Researcher: The target is the C-terminal B3-like DNA-binding domain-containing protein of the type II restriction endonuclease NgoFVII type, from Bacillota.

Target sequence: MATAGDSYEVELKEAHLNWGTYRHTNTRDLRPGEGYIPIPAHIARQLNIYNNHNSGYGHNLFNVSSSDQFIQNESLKAQGGTDRTSIYAKQFSIENNLSRIGEWYAHTNANIGDRVRVEWLSETDILITLIRQQ

Starting minibinder: MKEEIKEIIRNSDHLPVDEEVEESLEKVFERHAAGAKDKYEYLLKAIEVLEALIKSGIFNQEKEAAADNILYVLQEEAKKLQ

Here is the predicted structure of the unmutated complex.
Amino acid sequence: MATAGDSYEVELKEAHLNWGTYRHTNTRDLRPGEGYIPIPAHIARQLNIYNNHNSGYGHNLFNVSSSDQFIQNESLKAQGGTDRTSIYAKQFSIENNLSRIGEWYAHTNANIGDRVRVEWLSETDILITLIRQQ
Amino acid sequence: MKEEIKEIIRNSDHLPVDEEVEESLEKVFERHAAGAKDKYEYLLKAIEVLEALIKSGIFNQEKEAAADNILYVLQEEAKKLQ
């Protein structure tokens, strides 16, 4: 499990900011403002960030706050994977609310090229920070 | 054939995956597309049932997004075989 002081940064791309409009079909209505935080595969393995195949607090569920305090003590869920045997996650979102990270991106005026820093304050508590591209 | 489609879904280059949705849809596709004679017919049947499920409103927001992502992948694969 990750512990206090562990962290990673990831660059934001269009899909991360605009999931509900980036890749969509005519079957689902356009959903502006859906967003997520990617977890690079090597980071998921290095920091033991799991998906639902190894669930629990400190595994795929965390208490999250943002450094700007827009998000305070919400449930962050890690999900996905690169193959069917993987227990390592591919992305974070707020549990059952795909719009919430997108709302944080809108609140902070996040753009393509900005970065998100994900920091562990403990095994179960995460702080997220938007880092502006210079 | 169905194993090929599972591989396509898992190996798609992109977007967040909900593994519970993926696993549930594999079972749905096994039931609704099992009689397909080739990959293209399998994809068309899978697309049809997935469209119906999404339009039915059975998915919450998070799962609907993941299901739509799978639908997108199936549609793109079917286009390659036309």

Modeller: All structures and outcomes here are computed predictions, with no experimental check.

Researcher: What happens with binder Glu51 to His in helix 3 and Leu71 to Tyr in helix 4?

Modeller: That variant is predicted to bind worse, so the starting design remains the incumbent. His51 rests against target Thr27, which glutamate only grazes. Tyr71 keeps leucine's contacts with target Thr25 and Thr27 and adds a hydrogen bond to Asn26. These gains don't explain the decline.

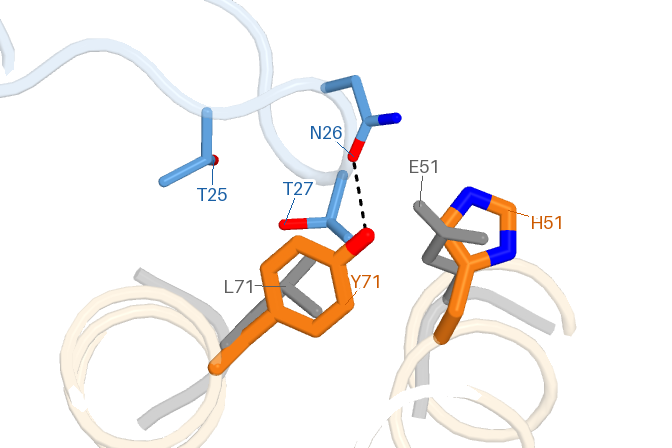
Leu71 to Tyr and Glu51 to His beside target Thr25, Asn26 and Thr27, with old side chains gray, new ones orange and target residues blue. Here and below, any dashes link polar atoms that lie close in one sampled model; only those that persist from model to model count as bonds in the text.

Researcher: And Glu7 to Lys in helix 1, with Tyr72 to Arg in helix 4?

Modeller: Predicted binding is worse, and the variant has no reliable placement. Glu7 makes no steady contact, but Tyr72 lies against target Arg23. Replacing that ring with another positive charge may cause repulsion.

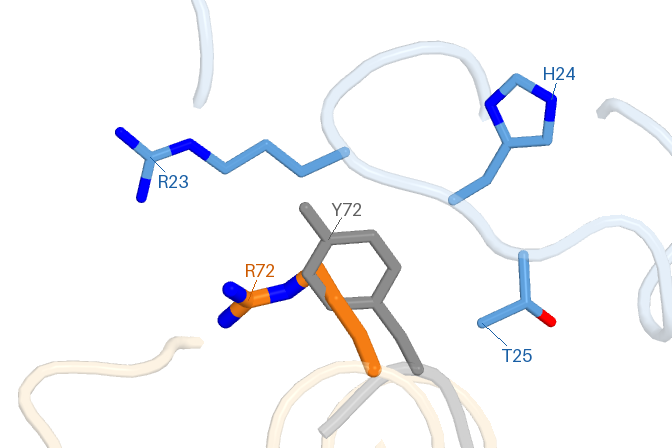
Tyr72 to Arg near target Arg23, His24 and Thr25.

Researcher: What about Leu15 to Met and Pro16 to Leu, in the loop after helix 1?

Modeller: This pair is predicted to bind better and becomes the incumbent. Leu15 lies against target Trp19 and Tyr22, whereas Met15 only brushes the surface. Leu16 keeps proline's contacts with target Trp19 and Tyr36 and also reaches Gln91 and Leu98. The longer nonpolar side chain may cover this aromatic patch more fully, though neither change is tried alone.

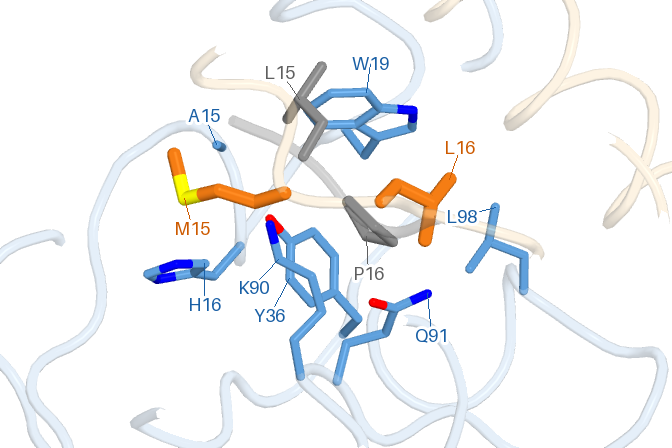
Leu15 to Met and Pro16 to Leu near target Trp19, Tyr36, Gln91 and Leu98.

Researcher: How do Glu64 to His and Asn69 to Asp, both in helix 4, fare?

Modeller: They are predicted to bind much worse. His64 hydrogen-bonds to target Thr27 but gives up glutamate's salt bridges to Arg28 and Arg31. Asp69 stays against target Trp19 and gains a salt bridge to Arg23. Losing the acid at 64 plausibly outweighs that gain, and binder Leu71 also slips off target Thr27.

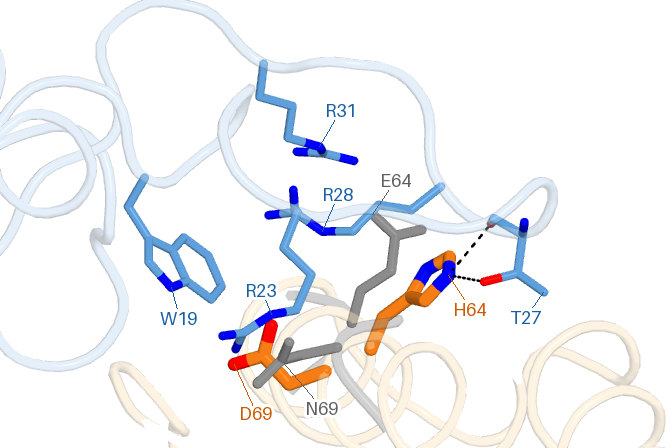
Glu64 to His and Asn69 to Asp near target Trp19, Arg23, Arg28 and Arg31.

Researcher: Suppose we change Arg10 to Lys in helix 1 and Glu19 to Leu in helix 2.

Modeller: Worse binding is predicted. Lys10 keeps arginine's contact with target Asp83 but loses Arg84. Leu19 still touches target Asn51 and His53, but its hydrocarbon side chain cannot replace glutamate's hydrogen bonds to the backbone of Asn52 and Gly80.

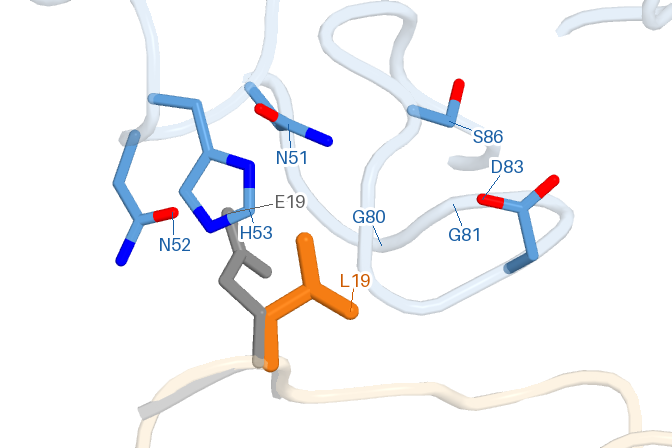
Glu19 to Leu near target Asn51, Asn52, His53 and Gly80.

Researcher: What of Glu23 to Asp in helix 2, with Asn69 to His?

Modeller: The variant is expected to bind worse. The shorter acid trades a hydrogen bond to target His53 for a salt bridge to Arg84. His69 meets target Trp19 as asparagine does, while binder Gln75 loses touch with target Thr25. No single cause stands out.

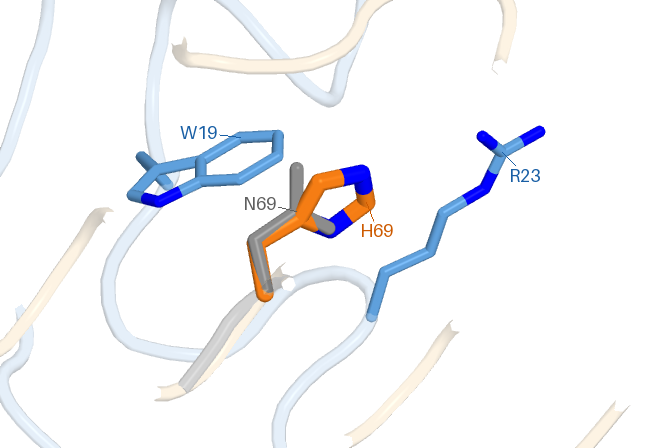
Asn69 to His near target Trp19 and Arg23.

Researcher: And Glu20 to Ile in helix 2, with Glu62 to Arg in helix 4?

Modeller: The prediction is for worse binding. Ile20 touches target Asn52 but loses glutamate's hydrogen bond to it. Arg62 gains hydrogen bonds to target Gln79, Ser93 and the Ile94 backbone, yet puts a positive charge near Lys77, glutamate's salt-bridge partner. Either cost could matter.

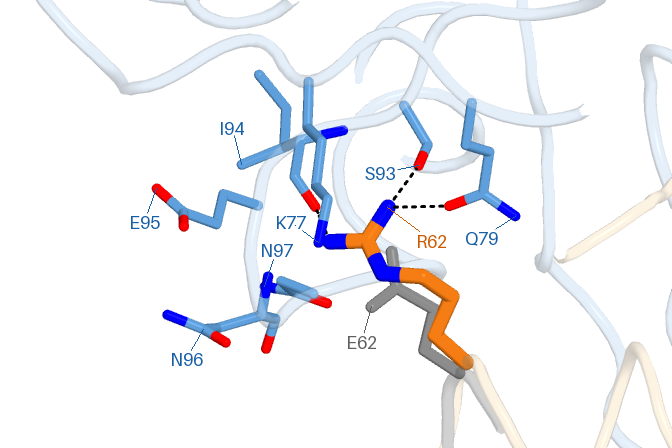
Glu62 to Arg near target Lys77, Gln79, Ser93 and Ile94.

Researcher: What if binder Leu16 and Glu19 both change to His?

Modeller: Predicted binding is far worse, with no dependable structure for the complex. The changes remove both leucine's nonpolar fit against target Trp19 and Tyr36 and the carboxylate that holds the Asn52 and Gly80 backbone. Histidine may substitute poorly in either role.

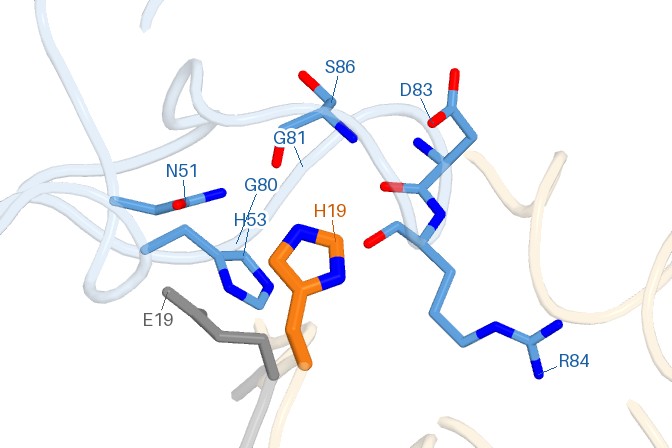
Glu19 to His near target Asn51, His53 and Gly80.

Researcher: How about Ala65 to Phe and Leu71 to Glu, in helix 4?

Modeller: These are predicted to bind much worse, and their placement is uncertain. Ala65 sits just within reach of target Trp19, Arg28, Glu34 and Leu98, so a phenyl ring may not fit. Glu71 brings a charge to where leucine covers target Thr25 and Thr27.

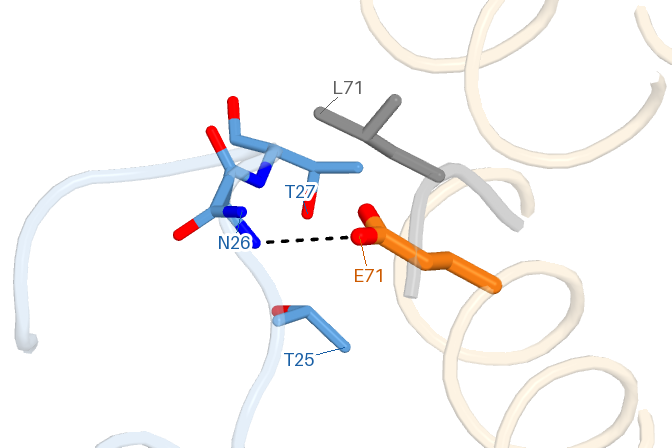
Leu71 to Glu near target Thr25, Asn26 and Thr27.

Researcher: What comes of Glu64 to Trp with Asp68 to Tyr, on the same helix?

Modeller: Far worse binding is expected, and no convincing complex emerges. In the incumbent, Glu64 pairs with target Arg28 and Arg31, while Asp68 hydrogen-bonds to the side chain and backbone of Thr25. Bulky rings remove those charges and may crowd the loop.

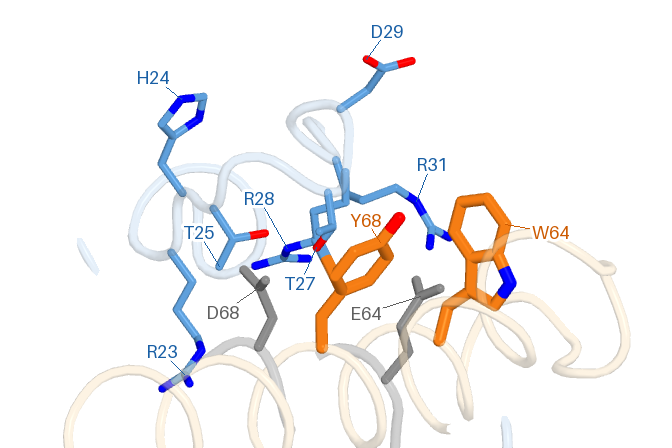
Asp68 to Tyr and Glu64 to Trp near target Thr25, Arg28 and Arg31.

Researcher: And Arg10 to Gly with Asp68 to Ile?

Modeller: This variant is predicted to bind much worse. Gly10 barely reaches the target loop where arginine lies against Asp83 and Arg84. Ile68 touches target Thr27 and Arg28 but loses the hydrogen bonds to Thr25, suggesting that nonpolar contact is a poor replacement there.

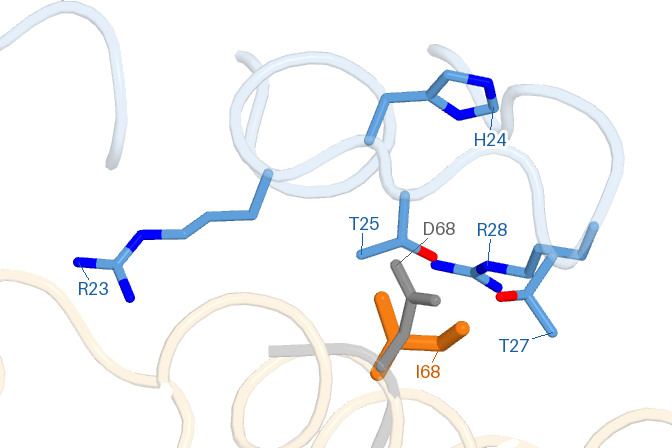
Asp68 to Ile near target Thr25, Thr27 and Arg28.

Researcher: What does Arg10 to Trp do alongside Glu64 to Tyr?

Modeller: The prediction is far worse binding, without a trustworthy arrangement. Tryptophan may not suit the charged target residues Asp83 and Arg84, and tyrosine cannot form glutamate's salt bridges to Arg28 and Arg31. Every replacement of Glu64 so far fares badly, though always with a second change.

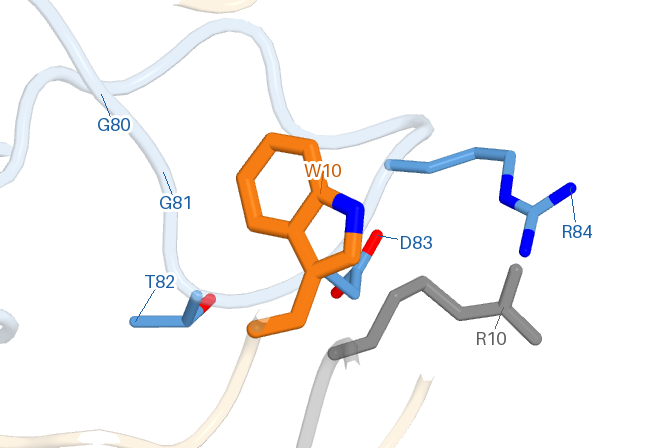
Arg10 to Trp near target Thr82, Asp83 and Arg84.

Researcher: Take Lys55 to Asn in helix 3, with Leu71 to Glu.

Modeller: Binding is predicted to be much worse, and the binder's position is unresolved. Lys55 and Leu71 both lean on target Thr27 in the incumbent. The replacements offer less hydrocarbon surface, which may leave the threonine's methyl group poorly covered.

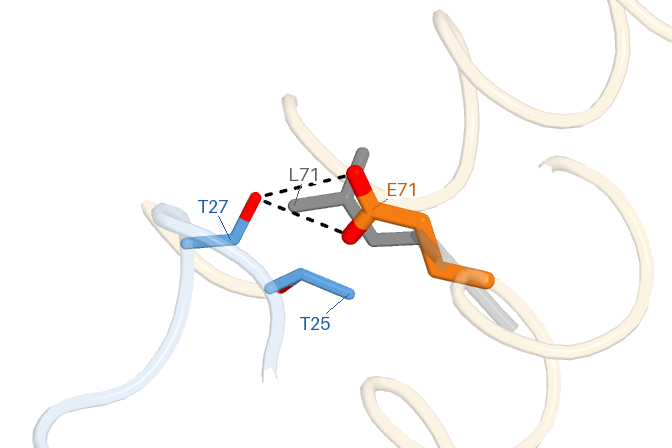
Leu71 to Glu beside target Thr25 and Thr27.

Researcher: What if Asp68 and Leu71 both change to Asn?

Modeller: That is expected to bind far worse, with no reliable model of the complex. Asn68 can still form hydrogen bonds but lacks aspartate's charge near target Arg28. Asn71 lacks leucine's nonpolar surface for target Thr25 and Thr27. Their effects can't be separated.

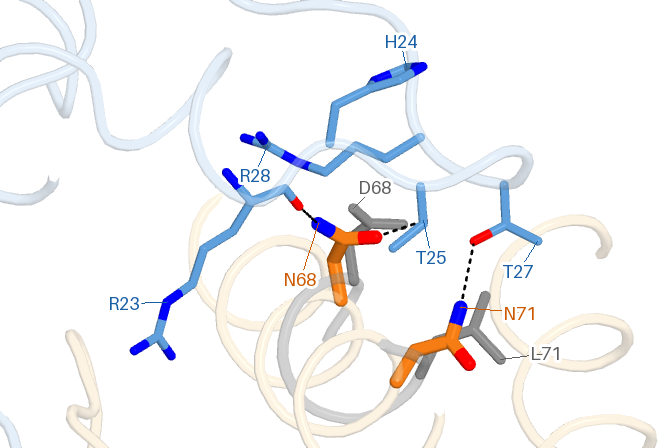
Asp68 to Asn and Leu71 to Asn near target Thr25, Thr27 and Arg28.

Researcher: And Glu20 to Ile with Lys55 to Val?

Modeller: Much worse binding is predicted, and the placement is doubtful. Isoleucine cannot make glutamate's hydrogen bond to target Asn52, and valine may be too short to reach Thr27 as lysine does.

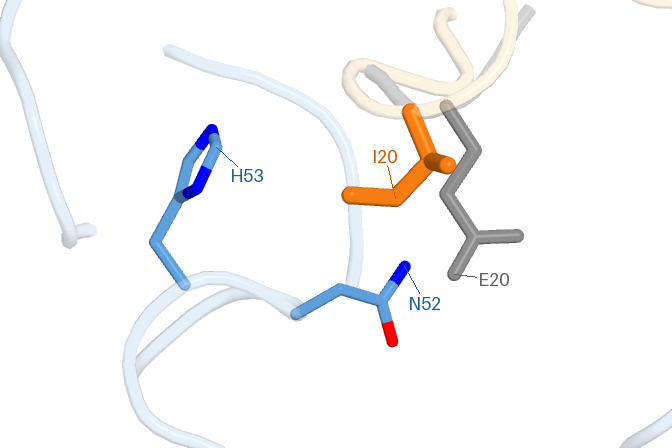
Glu20 to Ile near target Asn52 and His53.

Researcher: How do Glu51 to Leu and Ile54 to Val, in helix 3, compare?

Modeller: They are predicted to bind far worse, yielding no credible complex. Glu51 only grazes target Thr27, while Ile54 sits against it. Valine's missing carbon might loosen that fit, but the contacts hardly explain so large a drop.

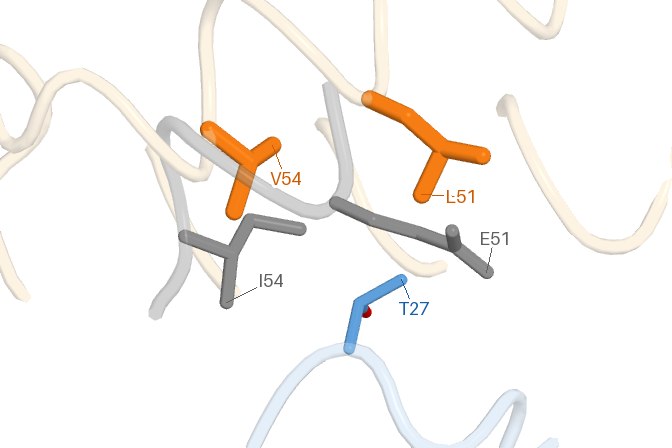
Ile54 to Val and Glu51 to Leu beside target Thr27.

Researcher: What about Ile54 to Leu with Leu71 to Ser?

Modeller: Predicted binding is much worse, with the pose left uncertain. Both original residues touch target Thr27. Leu54 alters the branching, and small, polar Ser71 probably cannot cover Thr25 and Thr27 as leucine does.

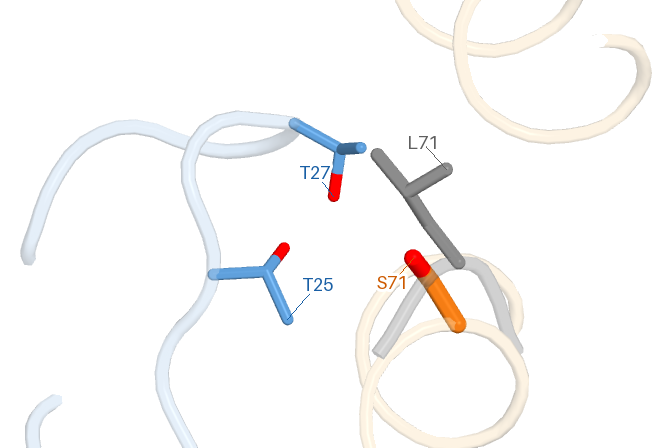
Leu71 to Ser beside target Thr25 and Thr27.

Researcher: And Asp13 to Gln, in the loop after helix 1, with Glu20 to Asp?

Modeller: The pair is expected to bind worse. Either residue at 13 only brushes target Arg23. Asp20 keeps the hydrogen bond to target Asn52 but no longer lies snugly against it, so glutamate's extra length may help.

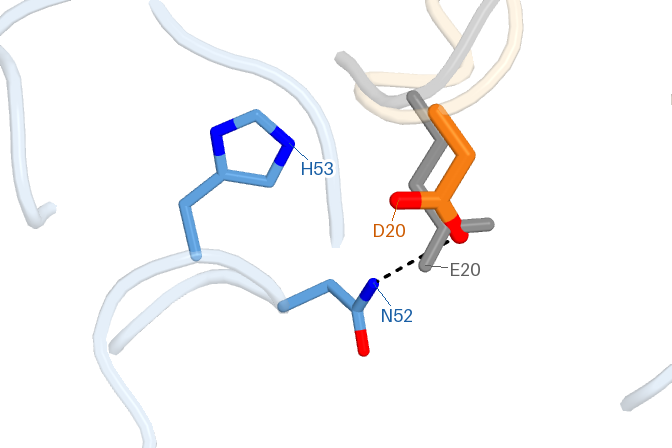
Glu20 to Asp near target Asn52 and His53.

Researcher: What happens with Lys55 to Ile and Glu62 to His?

Modeller: This variant is predicted to bind much better and becomes the incumbent. Ile55 keeps the contact with target Thr27, using a nonpolar side chain longer than valine. His62 gives up the salt bridge to target Lys77 and the contact with Asn96, and instead hydrogen-bonds to Gln79 and Gln91. Being mostly neutral, it may reach these strands without arginine's repulsion from Lys77.

Elsewhere, binder Val17 gains a backbone hydrogen bond with target Gly80 and binder Met15 settles against target Trp19, although binder Glu19 loses contact with target His53. Neither change can take the credit alone.

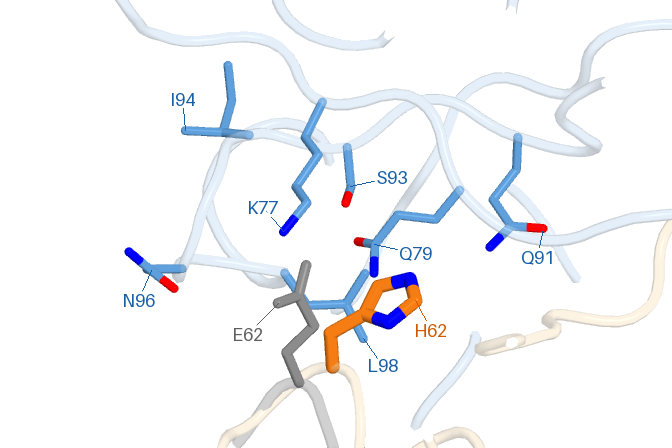
Glu62 to His near target Lys77, Gln79, Gln91 and Asn96.

Researcher: Which design is best overall?

Modeller: The one carrying Leu15 to Met, Pro16 to Leu, Lys55 to Ile and Glu62 to His. It is predicted to bind much better than the start, with a confidently modelled interface.

Its sequence: MKEEIKEIIRNSDHMLVDEEVEESLEKVFERHAAGAKDKYEYLLKAIEVLEALIISGIFNQHKEAAADNILYVLQEEAKKLQ

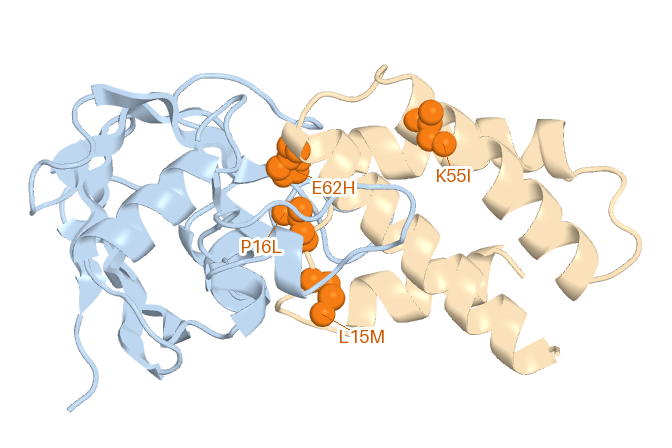
The final complex, with the target pale blue, the binder pale orange and the changed side chains as orange spheres.

Researcher: What does this target want from a binder?

Modeller: The predictions favor nonpolar side chains at binder positions 15 and 16, against target Trp19 and its aromatic neighbors, and at 54, 55 and 71, around target Thr27. They favor acids at 64, for target Arg28 and Arg31, at 68, for Thr25, and at 19, for the Asn52 and Gly80 backbone. Histidine at 62 appears to suit the target's Gln79 and Gln91. Binder Arg10, Glu20 and Tyr72 also seem worth keeping.

They disfavor bulky rings at 64, 65 and 68, small or charged residues at 71, and positive charges facing target Arg23 or Lys77. Because the changes come in pairs, each of these preferences is an inference.